Fitting a minibinder to a polymerase beta nucleotidyltransferase domain

A surface that mixes charged and greasy side chains poses a chemical problem: a binder must cover the nonpolar patches without stranding the charges away from water. Here that surface belongs to a polymerase beta nucleotidyltransferase domain-containing protein from Bacillota, and its partner is a helical minibinder of 73 residues. All structures and binding changes described are computed predictions, not measurements.

Target sequence: MIRASGDFEEIFGVHAAQMLEICRAIKALPDVEKIVLFGSFAKGNAKKQSDIDLAVFFDASDARLLRQYRQLARICVNATLDIQVQPFHTYELATPCGIIEEIEAYGLELCP

Starting binder: MKEKEKWKREFENFIIETEKIIQKLMSKSDNGELQKLYEEFKDALERFYNSDDSDGLIDEIESILDELEEALE

The binder meets the target with its first and third helices. Every mutation is made in the binder, on the current lead, meaning the best design so far.

Per the model, mutating glutamate 62 to leucine moves binding downward. In the third helix, Glu62 forms salt bridges with target Arg70 and Arg74, plus a backbone hydrogen bond to Arg70. Leucine merely rests against Arg70, which suggests that these arginines need a polar partner.

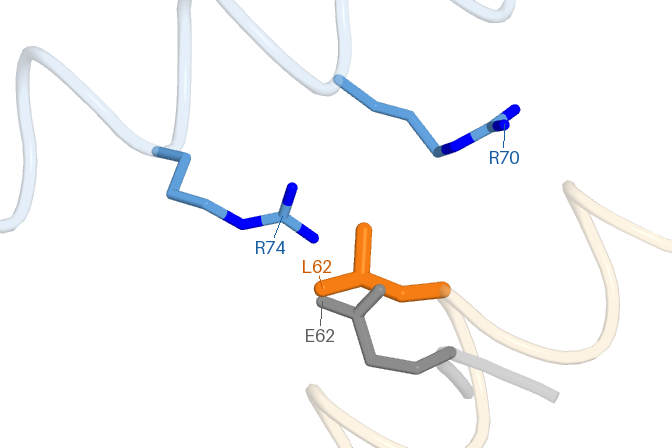
Glutamate 62 to leucine beside target Arg70 and Arg74, with the old side chain gray, the new one orange and target residues blue. Only one of the repeated predictions is pictured each time, with dashes for its possible hydrogen bonds; some don't hold up in repeat predictions, and the text doesn't count them.

The leucine 65 to aspartate variant looks like a large step backward in predicted binding. The binder's Leu65 lies against target Arg70, and with aspartate the model cannot place the binder reliably. An acid near arginine sounds attractive, but this position probably needs nonpolar bulk.

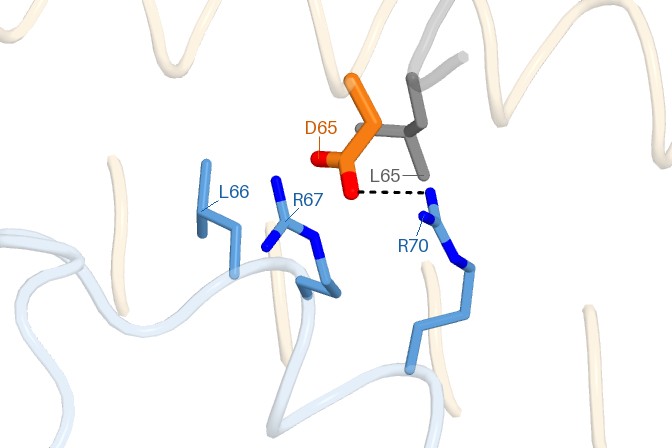
Leucine 65 to aspartate, with target Leu66, Arg67 and Arg70.

Once glutamate 10 is changed to arginine, the binder is predicted to grip more tightly. In the first helix, Glu10 sits near a like charge, target Asp82. Arginine keeps the contact with target Val77 and hydrogen bonds to the backbone of Val77 and Ala79 as the binder shifts. Relief of repulsion and the new bonds plausibly both help, and this variant becomes the current lead.

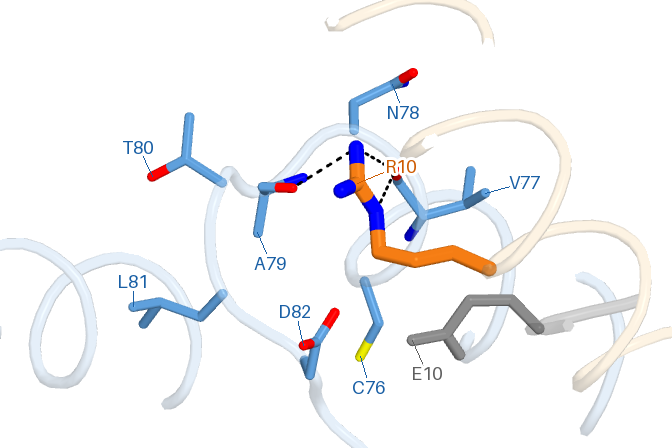
Glutamate 10 to arginine, with target Val77, Ala79 and Asp82.

With leucine 25 to methionine and glutamate 62 to serine, modelled binding deteriorates sharply. Met25 adds target Ala63 to its contact with target Asp62, while Ser62 hardly reaches target Arg70 and loses both salt bridges. The short serine is the likelier cause, though the pairing prevents a firm assignment.

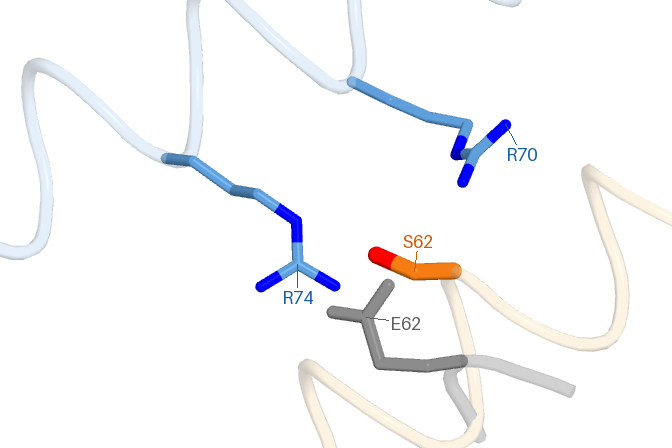
Glutamate 62 to serine, with target Arg70 and Arg74.

Changing phenylalanine 14 to asparagine is expected to increase binding. The ring lies against target Ala73, Cys76, Val77 and Val85, whereas the small amide touches target Tyr69 and hydrogen bonds to it. Binder Arg9 also regains a salt bridge with target Asp82. A well-placed polar group can apparently outweigh broad greasy contact, and Asn14 is carried forward.

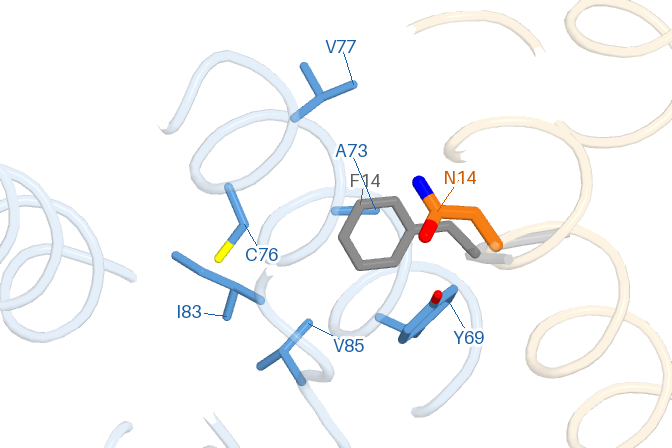
Phenylalanine 14 to asparagine, with target Tyr69, Ala73, Val77 and Val85.

The computed effect of isoleucine 21 to leucine is unfavorable. Both isomers touch target Leu65, Leu66 and Tyr69, but leucine misses Pro87. Since they are similarly greasy, shape probably makes the difference.

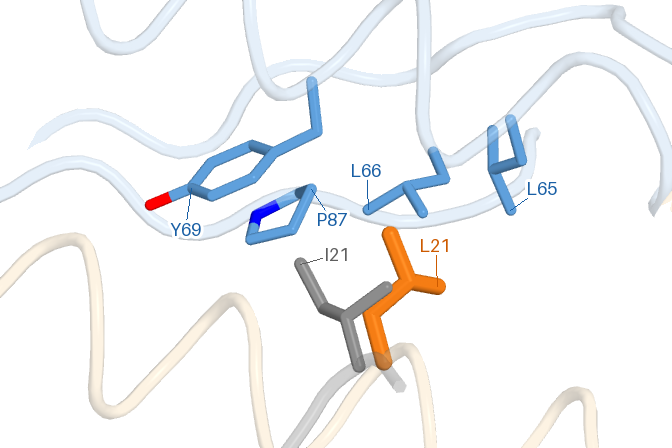
Isoleucine 21 to leucine, with target Leu65, Leu66, Tyr69 and Pro87.

After lysine 28 to histidine and glutamate 62 to aspartate, predicted binding moves steeply downward. His28 loses the salt bridge to target Asp62. The binder's new aspartate keeps the backbone hydrogen bond to target Arg70 but loses the charge pairing. Both replacements may lack reach, and histidine is also mostly uncharged.

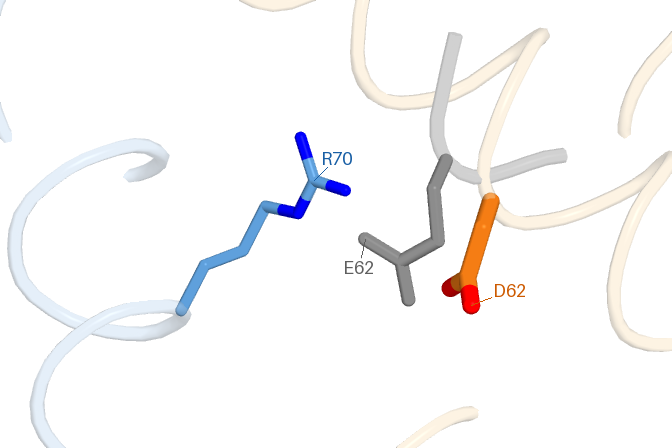
Glutamate 62 to aspartate, with target Arg70.

The variant combining asparagine 13 to arginine with leucine 25 to isoleucine looks like an improvement in the model. Asn13 only grazes target Gln84, while arginine lies against it and pairs with target Asp51 and Asp82. Position 25 trades target Leu65 for Asp62, and binder Lys24 engages target Asp62 and Tyr91. Better charge matching is a plausible reason, but neither mutation is tested alone. Both enter the current lead.

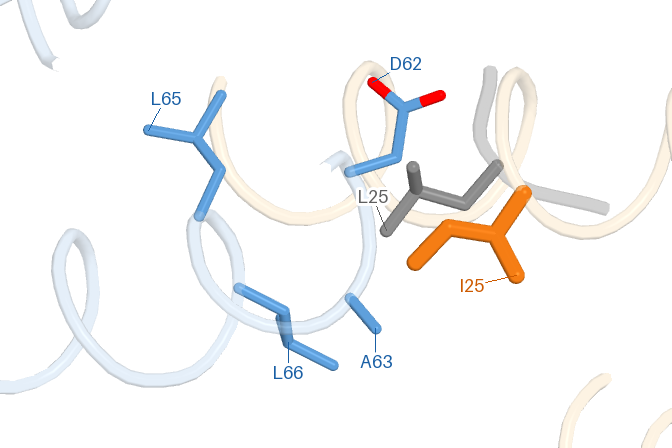
Leucine 25 to isoleucine, with target Asp62, Ala63, Leu65 and Leu66.

With glutamate 73 to isoleucine, the binder is expected to hold about as tightly as the current lead. This last residue loses its salt bridge to target Arg67, as does binder Glu69, so those pairings seem to add little. The mutation is not kept.

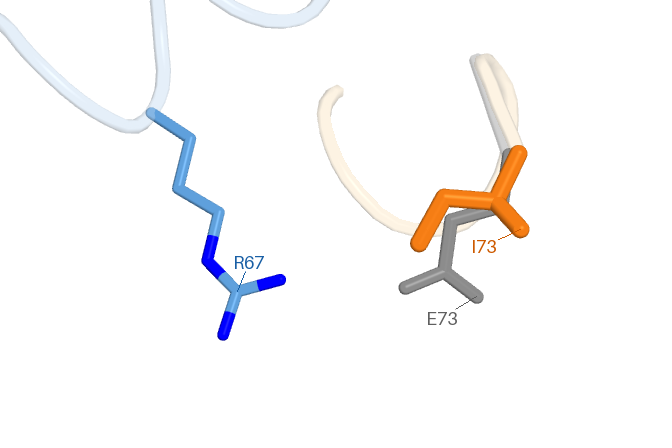
Glutamate 73 to isoleucine, with target Arg67.

For glutamate 62 to glutamine, predicted binding holds steady, and the lead is unchanged. The salt bridges to target Arg70 and Arg74 disappear, but glutamine hydrogen bonds to Arg70 and preserves the backbone bond. Length and polarity therefore seem more important here than charge.

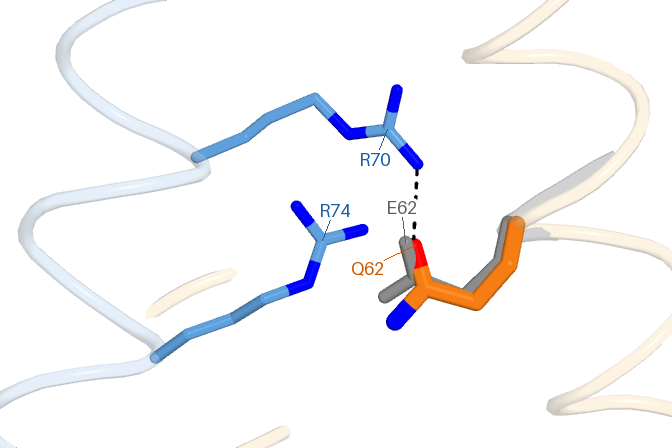
Glutamate 62 to glutamine, with target Arg70 and Arg74.

Mutating isoleucine 25 to threonine is expected to decrease binding. Isoleucine presses against target Asp62, whereas the smaller, more polar threonine only brushes that area. Binder Lys24 also switches its salt bridge from target Asp62 to Glu92. Nonpolar bulk may help seat this end of the first helix.

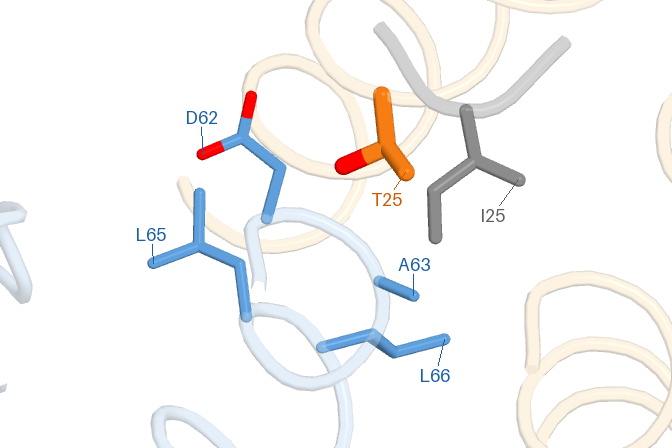
Isoleucine 25 to threonine, with target Asp62, Ala63, Leu65 and Leu66.

Together, aspartate 66 to glutamate and glutamate 69 to tyrosine are strongly unfavorable for modelled binding. Glu66 adds a salt bridge to target Arg67, while the new tyrosine keeps its neighbors but forfeits the bridges to target Arg67 and Arg70. Binder Ile21, Lys24 and Glu62 also lose contacts, hinting that the extra bulk disturbs the wider fit.

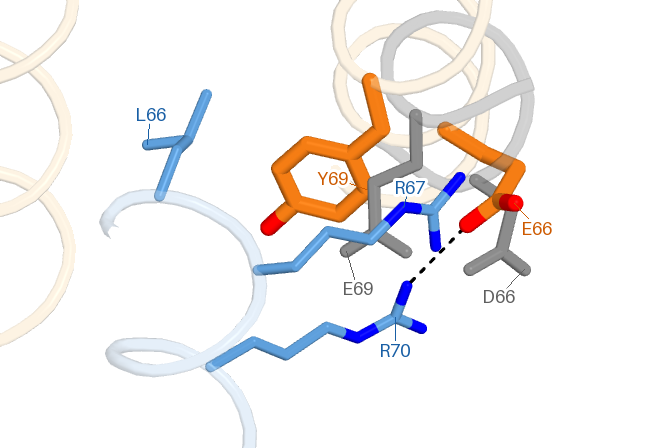
Aspartate 66 to glutamate and glutamate 69 to tyrosine, with target Leu66, Arg67 and Arg70.

Per the model, aspartate 66 to asparagine moves binding neither up nor down. A hydrogen bond replaces the salt bridge to target Arg70, so an amide of matching length again appears sufficient. The current lead retains aspartate.

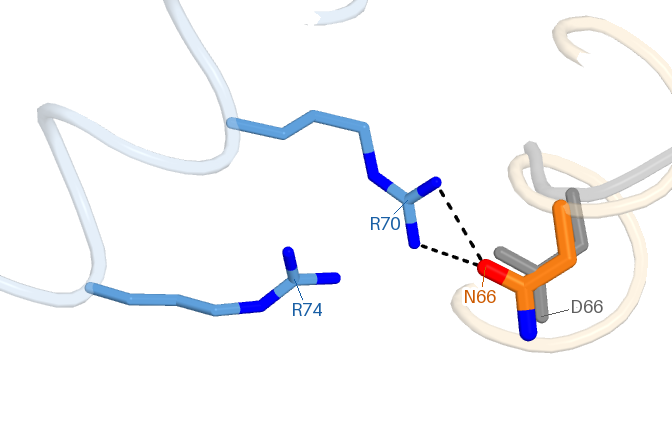
Aspartate 66 to asparagine, with target Arg70 and Arg74.

Pairing glutamate 17 to histidine with glutamate 69 to alanine looks like a step backward in the prediction. His17 keeps the contacts with target Tyr69, Gln86 and Pro87. Ala69 touches only target Arg67, giving up Leu66, Arg70 and both salt bridges. The contacts point toward the alanine, although histidine may contribute.

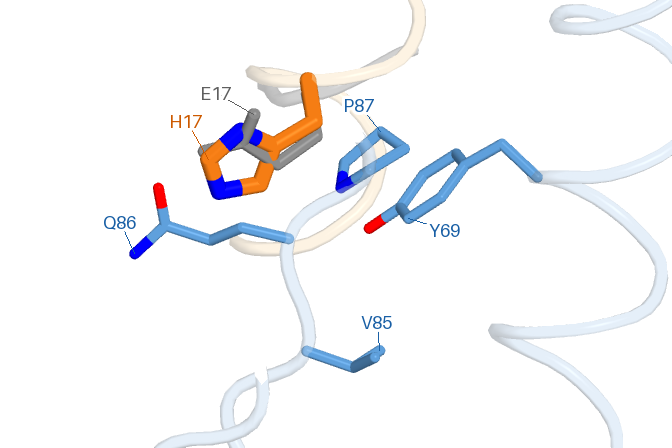
Glutamate 17 to histidine, with target Tyr69, Gln86 and Pro87.

Once glutamate 3 is changed to arginine, the predicted grip is about the same. Neither side chain makes lasting contact with the target, which probably explains why reversing the charge matters so little. The lead keeps Glu3.

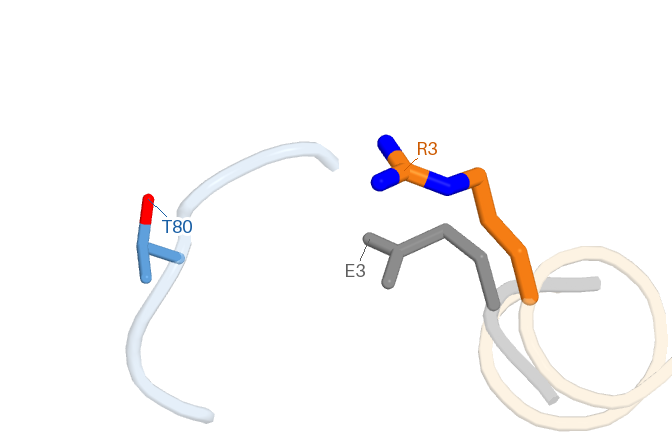
Glutamate 3 to arginine, with target Thr80.

With leucine 65 to glutamine, computed binding deteriorates. Packing against target Arg70 gives way to a backbone hydrogen bond, and binder Lys24 leaves target Asp62. The penalty is milder than with aspartate, but both results suggest a preference for a hydrophobic side chain here.

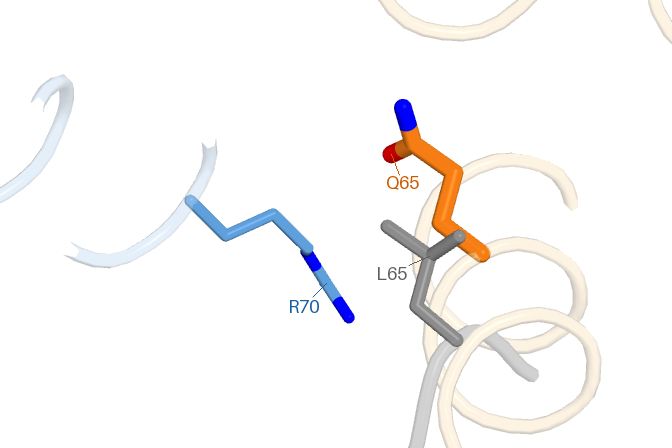
Leucine 65 to glutamine, with target Arg70.

Changing glutamate 17 to aspartate is expected to decrease binding greatly. The charge is the same, but the shorter side chain loses target Gln86 and Pro87, retaining only Tyr69. Binder Arg10 and Asn14 lose packing too. Glutamate's value here may lie in its carbon chain.

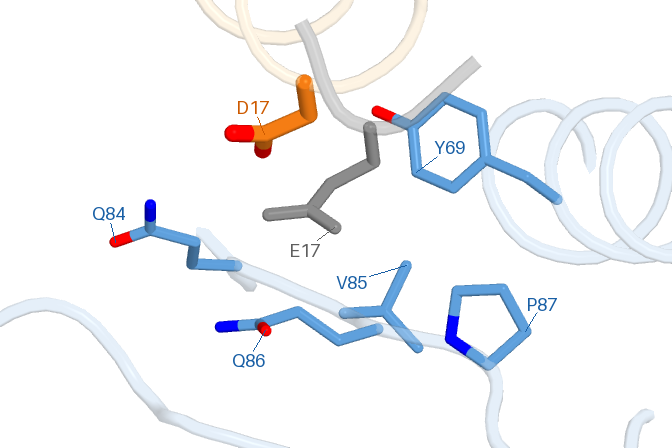
Glutamate 17 to aspartate, with target Tyr69, Gln86 and Pro87.

The joint effect of phenylalanine 11 to tyrosine and glutamate 17 to isoleucine is favorable for predicted binding. Phe11 skims target Val77, and Tyr11 has no stable contact. Ile17 lets go of target Gln86 but covers Tyr69 and Pro87, while binder Ile25 gains target Leu66. A nonpolar side chain plausibly suits the tyrosine and proline rings, though an indirect contribution from Tyr11 cannot be excluded. Both mutations are kept.

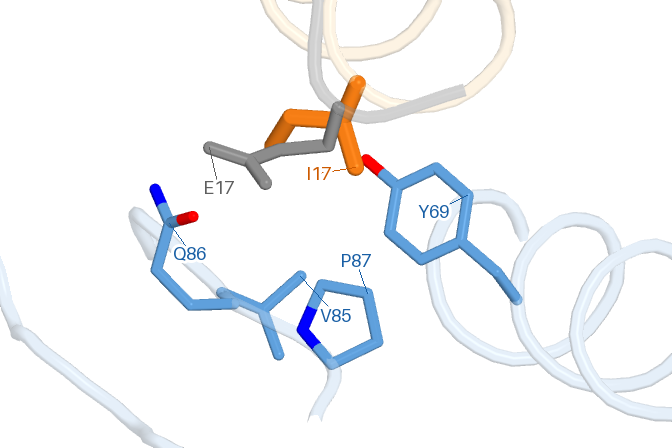
Glutamate 17 to isoleucine, with target Tyr69, Gln86 and Pro87.

The best design overall thus carries Arg10, Tyr11, Arg13, Asn14, Ile17 and Ile25. Its predicted binding is far better than that of the starting design, and its interface is modelled with confidence.

Final binder: MKEKEKWKRRYERNIIITEKIIQKIMSKSDNGELQKLYEEFKDALERFYNSDDSDGLIDEIESILDELEEALE

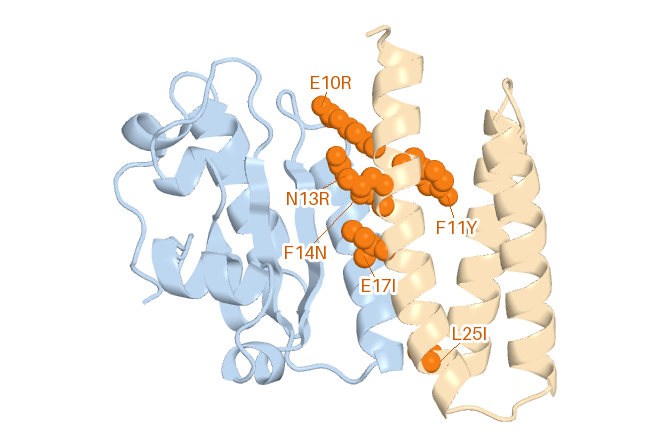
The final complex, with the target pale blue, the binder pale orange and the side chains that differ from the start as orange spheres.

Against this target, the predictions favor a first helix with a nonpolar middle and positive charge on either side. At one end, binder Arg10 and Arg13 meet target Asp82 and the nearby backbone, and Trp7 covers target Val77. At the other, binder Lys24 and Lys28 pair with target Asp62. Between them, Asn14 hydrogen bonds to target Tyr69, and isoleucines at 17, 21 and 25 cover the patch around target Leu65, Leu66, Tyr69 and Pro87.

On the third helix, the predictions favor surrounding target Arg70 with leucine at 65, glutamate at 69 and polar groups of suitable length at 62 and 66, either of which tolerates the matching amide. They disfavor an acid at binder position 10, aspartate at 17, leucine at 21 or 62, threonine at 25 and polar residues at 65. Shortening position 62 or replacing Glu69 also looks risky, although that evidence comes only from paired mutations.